Scientist: The starting design is a 124-residue nanobody against a DUF6429 domain-containing protein from Bacillota, with each chain numbered sequentially.

Target: MRNPNQAVEELTLILMYLTRYNETLIPGYPDDIRSLKGYSFSAINKLANDELIYQGKHPSKSKYISFSDEGIQRAQELLNEYNIADWKNGE

Nanobody: QVQLVESGGGLVQAGGSLRLSCAASRRDPFIVATAWFRQAPGKEREFVAKISRKGDITTYGDSVKGRFTISRDNAEYLVYLQMDSLKPEDTAVYYCAAKVLLEDDDVRRFTDYWGQGTQVTVSS

Folding the sequences together gives this model.
Amino acid sequence: MRNPNQAVEELTLILMYLTRYNETLIPGYPDDIRSLKGYSFSAINKLANDELIYQGKHPSKSKYISFSDEGIQRAQELLNEYNIADWKNGE
Amino acid sequence: QVQLVESGGGLVQAGGSLRLSCAASRRDPFIVATAWFRQAPGKEREFVAKISRKGDITTYGDSVKGRFTISRDNAEYLVYLQMDSLKPEDTAVYYCAAKVLLEDDDVRRFTDYWGQGTQVTVSS
């Protein structure tokens, strides 16, 4: 059973993942996956300390985070565990 | 400033194997990923593989998936590309690159460090 602190951290990562957007930094390289900040600093800092997201050198100045590859994988696992559907491409 | 040096290229027959190495001139704590790209004459640069900073997560381009393996030495300064079942279509100059977080005002942009490249030639 998750305690409330764990739930806040997990739900914050889920929220950032569900509101993610792509940024092309270099043609041919996989897009950077980003999300805007808008969550508690303690949750964001914990997720960054766990290297699930990146904030840069001066976190208080940035408006967004970037997902690490590990963070994307973890978010996908959490969607499954919480029985939450991801967005659907209308392929 | 970090310099990347590729090695291990050469001439190999189709079906053969090569192992490329990428050495960084120094540790940089803001490198968040290392990747291999390749470029054949007259073609656009193609993404080959990337490995996360910790080495747990790898991503491959469709043309090399199942044949190439990217890995990292636990010493943190070396990244390898094991190329198996090589085909003439794999002939290219292979480049190592690193993604680096910039200053916080530029966190929306990443700067790649690039090596000079190493030639791989696969004969039929």

How does it sit?

Colleague: It has no settled position on the target. Every structure and binding effect here, however believable, is computed rather than measured.

Scientist: What does the swap L101W do in the nanobody's CDR3?

Colleague: It ranks worse than the start. Neither version docks convincingly, so contacts cannot explain the difference.

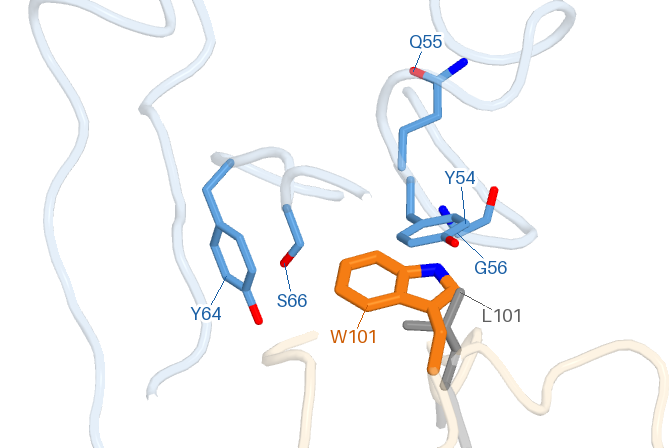
L101W near target Y54, Q55 and G56, with the old side chain gray, the new one orange and target residues blue. These views use one predicted model apiece and draw its polar contacts as dashes; the discussion ignores those that don't recur across predictions.

Scientist: And V32L, in CDR1?

Colleague: That is predicted to weaken binding. The side chain stays hydrophobic and grows a little, but the nanobody's placement remains uncertain.

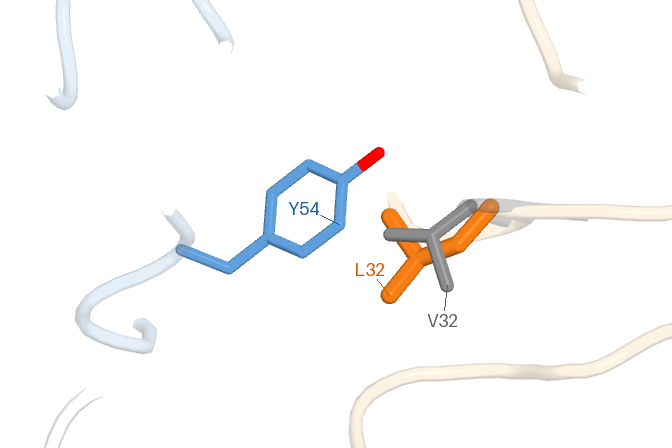
V32L beside target Y54.

Scientist: What about F110W, in CDR3?

Colleague: The predicted effect is negative. With the larger ring there is still no reliable complex to interpret.

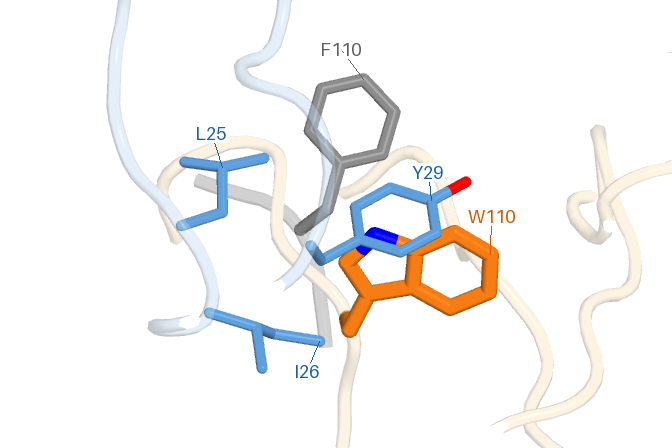
F110W near target L25, I26 and Y29, with the old binder laid onto the new pose.

Scientist: How does K99M fare, in the same loop?

Colleague: It is expected to enhance affinity greatly. A defined pose emerges, with methionine against Y29 in a target loop. Methionine has roughly lysine's reach without its charge, which probably makes it easier to bury beside an aromatic ring. This variant becomes the template, the design that later swaps build on and are compared with.

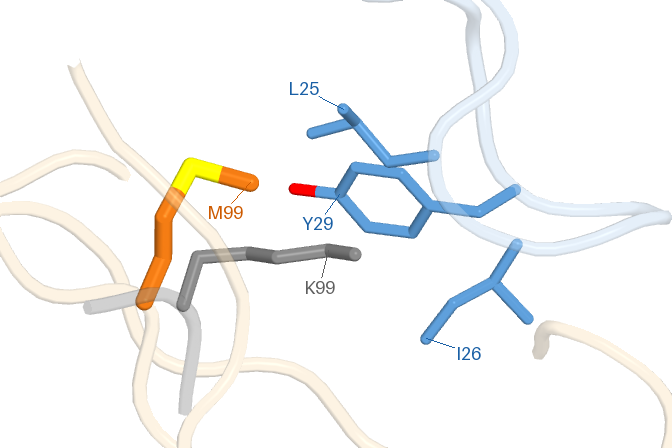
K99M with target L25, I26 and Y29.

Scientist: What happens with R53K, in CDR2?

Colleague: It ranks far worse, although both residues form a salt bridge with target E51. Nearby, the nanobody's K54 loses its packing against E51, its S52 trades contact with target D69 for a hydrogen bond to E70, and its D56 comes close to the like-charged E70. Arginine's broad, forked tip may hold this loop in a way lysine cannot.

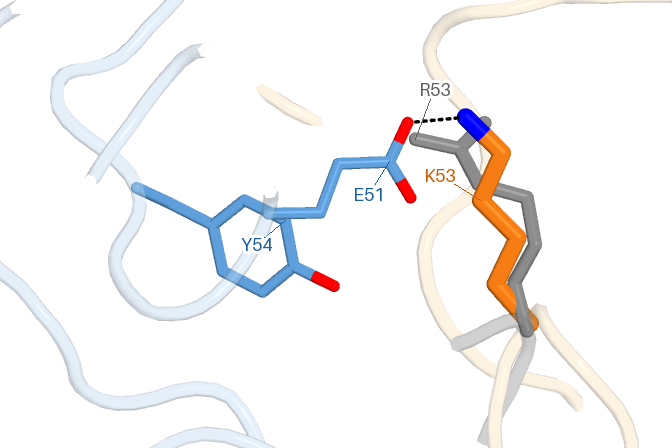
R53K with target E51 and Y54.

Scientist: And I57R, also in CDR2?

Colleague: That is predicted to weaken binding sharply. Isoleucine rests against D69, E70 and Q73 on a target helix, whereas with arginine the pose becomes unreliable. A positive charge looks attractive beside those acids, but compact, nonpolar packing seems to matter more here.

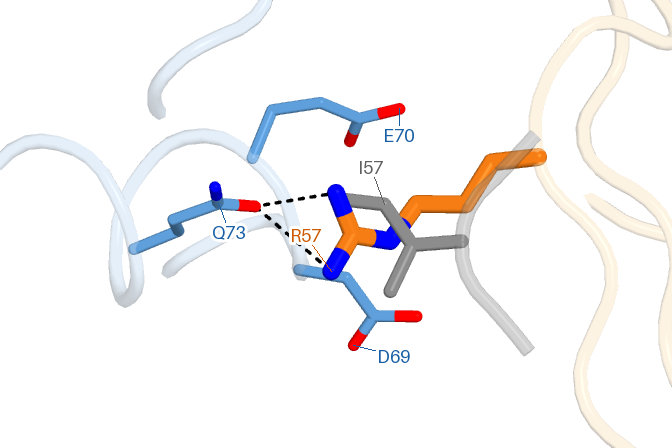
I57R with target D69, E70 and Q73.

Scientist: What about K54Y, in that loop?

Colleague: The predicted effect is strongly negative. Lysine lies against target E51 and E70, while tyrosine keeps only E51. The nanobody's S52 again shifts from target D69 to E70. A flexible, positive side chain probably suits the space between these glutamates better than a rigid, neutral ring.

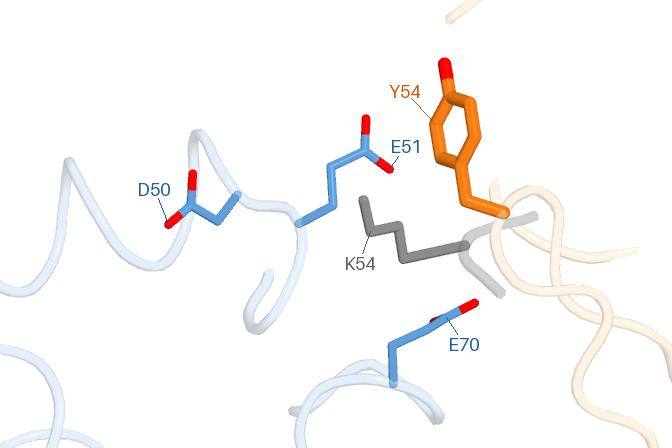
K54Y with target D50, E51 and E70.

Scientist: Back in CDR3, what does D112F do?

Colleague: It is predicted to strengthen binding. Aspartate has no lasting contact, but phenylalanine nestles against target L25, I26 and Y29, a natural hydrophobic partner for the ring.

The pose also shifts. The nanobody's F47, T59 and D104 now meet target G28, P30 and H58, respectively. It gives up a salt bridge from E103 to target K57, a hydrogen bond from D106 to target Y64, and V107's contact with target Y54. The new packing apparently outweighs those losses, and D112F joins K99M in the template.

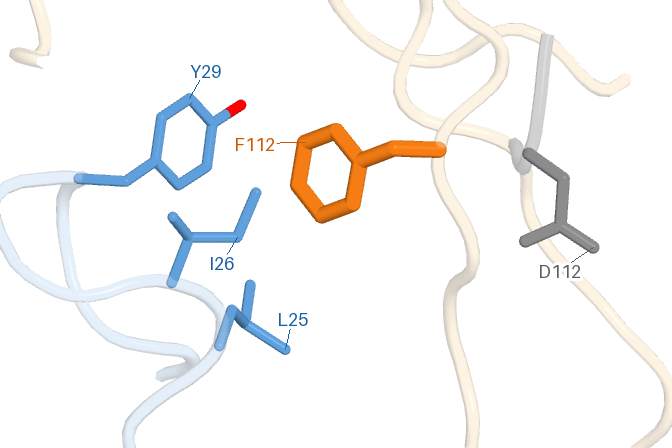
D112F with target L25, I26 and Y29, with the old binder laid onto the new pose.

Scientist: How does L101W behave on this template?

Colleague: It ranks far worse. Leucine touches target Y54 and G56, and tryptophan only Y54. Although the nanobody's A35 gains contact with target Y29, its F30 leaves target K57, its D104 leaves H58, and its R109 loses a hydrogen bond to S66. Tryptophan may be too bulky here, which also fits its earlier result.

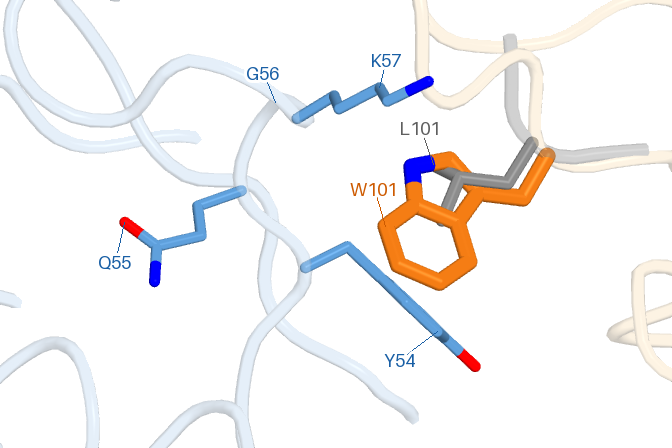
L101W with target Y54, Q55, G56 and K57.

Scientist: And V107D, further along CDR3?

Colleague: Predicted affinity is about the same. Either residue only grazes target Y64, so this position probably lies at the rim, where a charge can stay in water. Some CDR2 packing is lost without an evident cost. The template keeps valine.

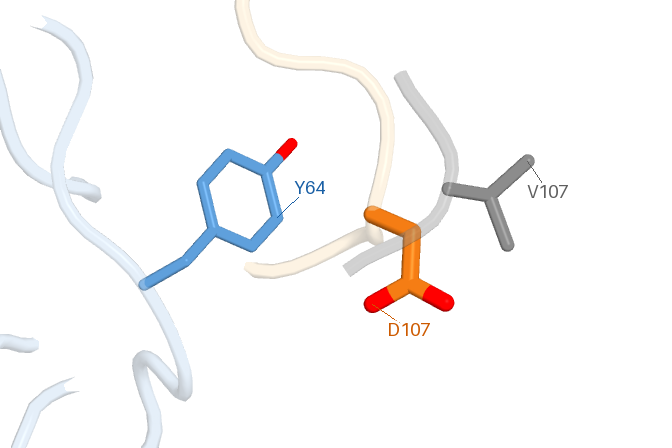
V107D beside target Y64.

Scientist: What about F30L, in CDR1?

Colleague: The predicted effect is neutral. Phenylalanine leans on target K57, while leucine finds no stable partner. Other contacts rearrange: the nanobody's R109 gains target Y54, for example, and its F110 loses target L25. The ring's contact seems dispensable, but the swap brings no gain and is not kept.

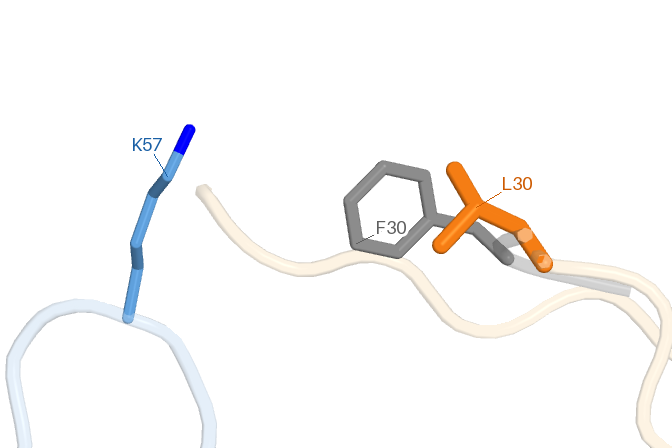
F30L beside target K57.

Scientist: How does R109K fare, in CDR3?

Colleague: It ranks about level with the template. Arginine hydrogen-bonds to target S62 and S66 and to the backbone of Y54 and Y64, while lying against Q55 and Y64. Of those bonds, lysine keeps only the one to Y64, and it runs along target Y64, I65 and S66. That suggests arginine's polar network adds little overall. The template is unchanged.

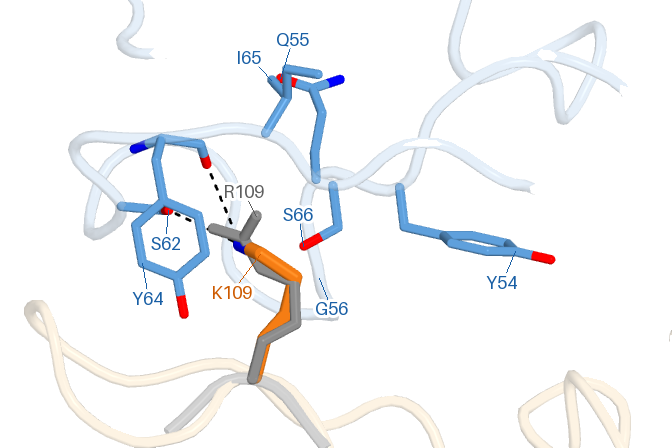
R109K with target Y54, Q55, S62, Y64, I65 and S66.

Scientist: What does F112L do?

Colleague: It is expected to reduce affinity. Leucine retains target I26 and Y29 but misses L25, which phenylalanine reaches. The nanobody's framework residues F37 and F47 also lose touch with target I26 and G28, respectively. Being hydrophobic seems to be only part of the requirement, with the larger ring covering this patch better.

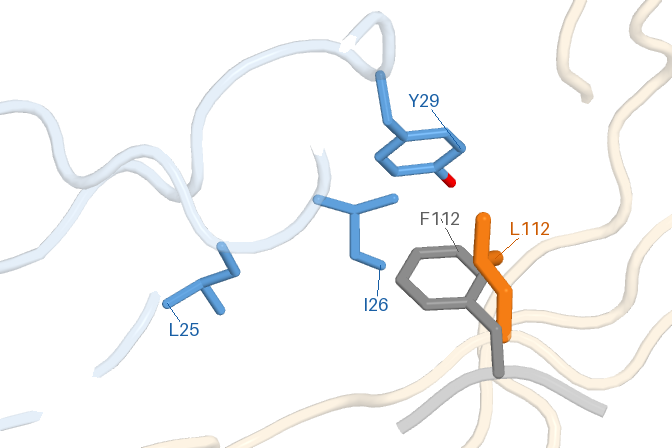
F112L with target L25, I26 and Y29.

Scientist: And R109L?

Colleague: This variant ranks better. Arginine's side-chain hydrogen bonds go, and leucine sits against target Y54, Q55 and Y64, with its backbone hydrogen-bonded to Y64. Elsewhere, the nanobody's A35 gains target Y29 and its F110 loses L25. Since lysine is no better than arginine, the likely benefit is fitting an uncharged side chain among the tyrosines, avoiding the cost of stripping water from a charge. R109L enters the template.

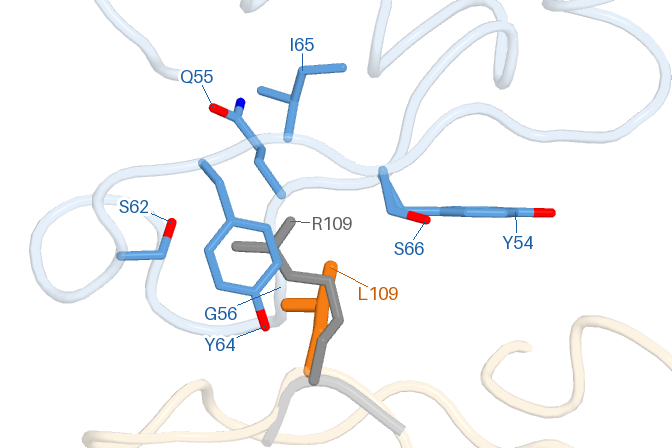
R109L with target Y54, Q55, S62, Y64 and S66.

Scientist: What about I57Y, in CDR2?

Colleague: That is predicted to weaken binding. Tyrosine keeps isoleucine's contacts with target D69 and E70 but loses Q73, and the nanobody's K54 slips off target E51. Taken with the arginine result, this suggests that larger side chains fit poorly against the helix.

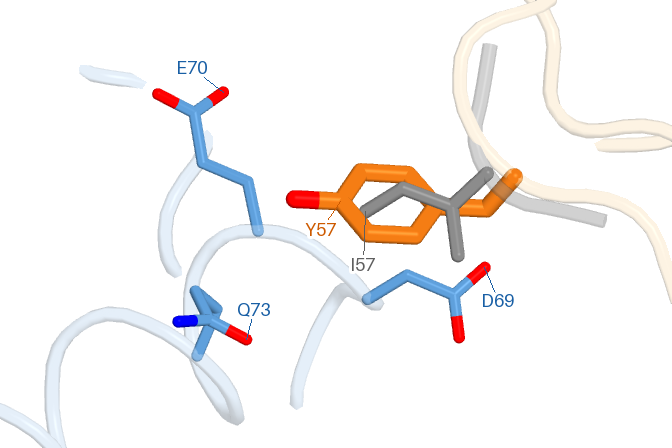
I57Y with target D69, E70 and Q73.

Scientist: How does K50F fare, in the same loop?

Colleague: It is expected to reduce affinity severely. Lysine lies against target Y29 and forms a salt bridge with D69, and with phenylalanine the nanobody no longer docks reliably. A ring might suit the tyrosine, but it cannot pair with the aspartate. Lysine probably matters because it does both jobs.

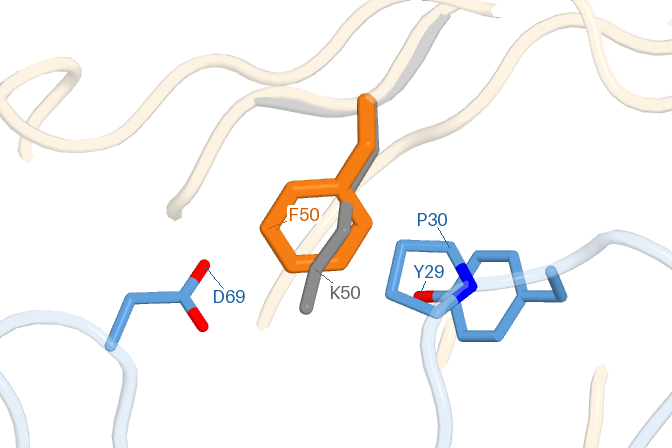
K50F with target Y29, P30 and D69, with the variant laid onto the earlier design's pose.

Scientist: And D104E, in CDR3?

Colleague: The predicted effect is negative. Aspartate only brushes target H58 and K61, and the longer glutamate adds an equally faint touch on K57. Over in CDR2, the nanobody's D56 approaches the like-charged target E70, and its K54 loses target E51. Those changes may contribute, but the local contacts offer no clear explanation.

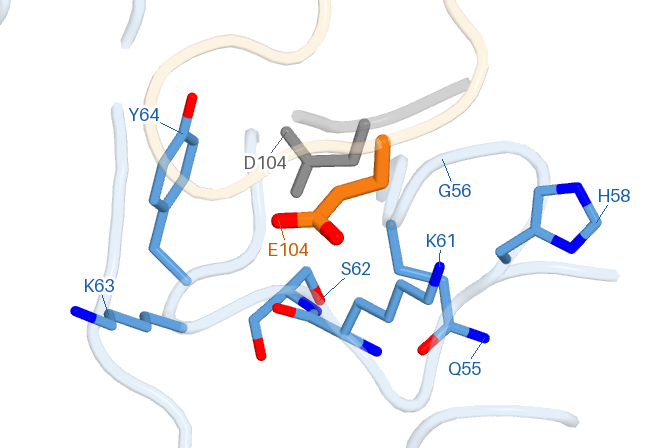
D104E with target H58, K61 and Y64.

Scientist: Which design is best overall?

Colleague: The one carrying K99M, D112F and R109L. It ranks far better than the start and has a confidently predicted interface.

Final design: QVQLVESGGGLVQAGGSLRLSCAASRRDPFIVATAWFRQAPGKEREFVAKISRKGDITTYGDSVKGRFTISRDNAEYLVYLQMDSLKPEDTAVYYCAAMVLLEDDDVRLFTFYWGQGTQVTVSS

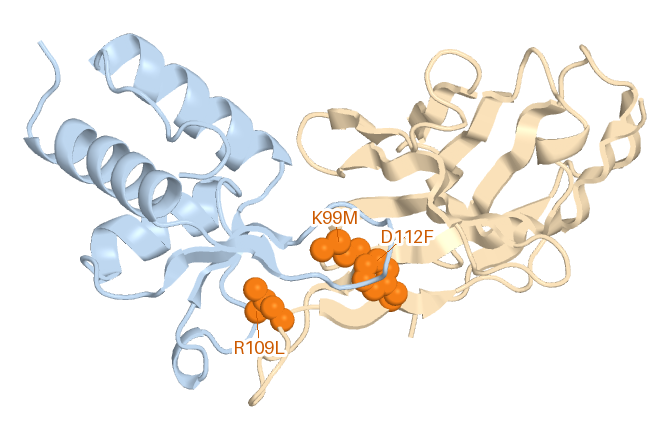
The whole final complex, with the target pale blue, the binder pale orange and side chains that differ from the start as orange spheres.

Scientist: So what does this target want from a binder?

Colleague: The predictions favor nonpolar cover on two patches. The target's L25, I26 and Y29 loop takes an aromatic ring at nanobody position 112 and an uncharged methionine at 99, supported by framework F37, F47 and W114. Around target Y54, they favor leucines at nanobody positions 101 and 109, with V32 and F110 alongside.

At the target's acidic residues, they favor specific positive side chains in CDR2: K50 for target D69, R53 for E51, and K54 for E70. The nanobody's compact I57 completes that side against the helix. Its positions 30 and 107 tolerate the swaps tried.

The predictions argue against extra bulk at nanobody positions 32, 57, 101 and 110, a smaller side chain at 112, and aromatic rings in place of K50 or K54. Even swaps that preserve charge, such as R53K and D104E, can carry a predicted cost.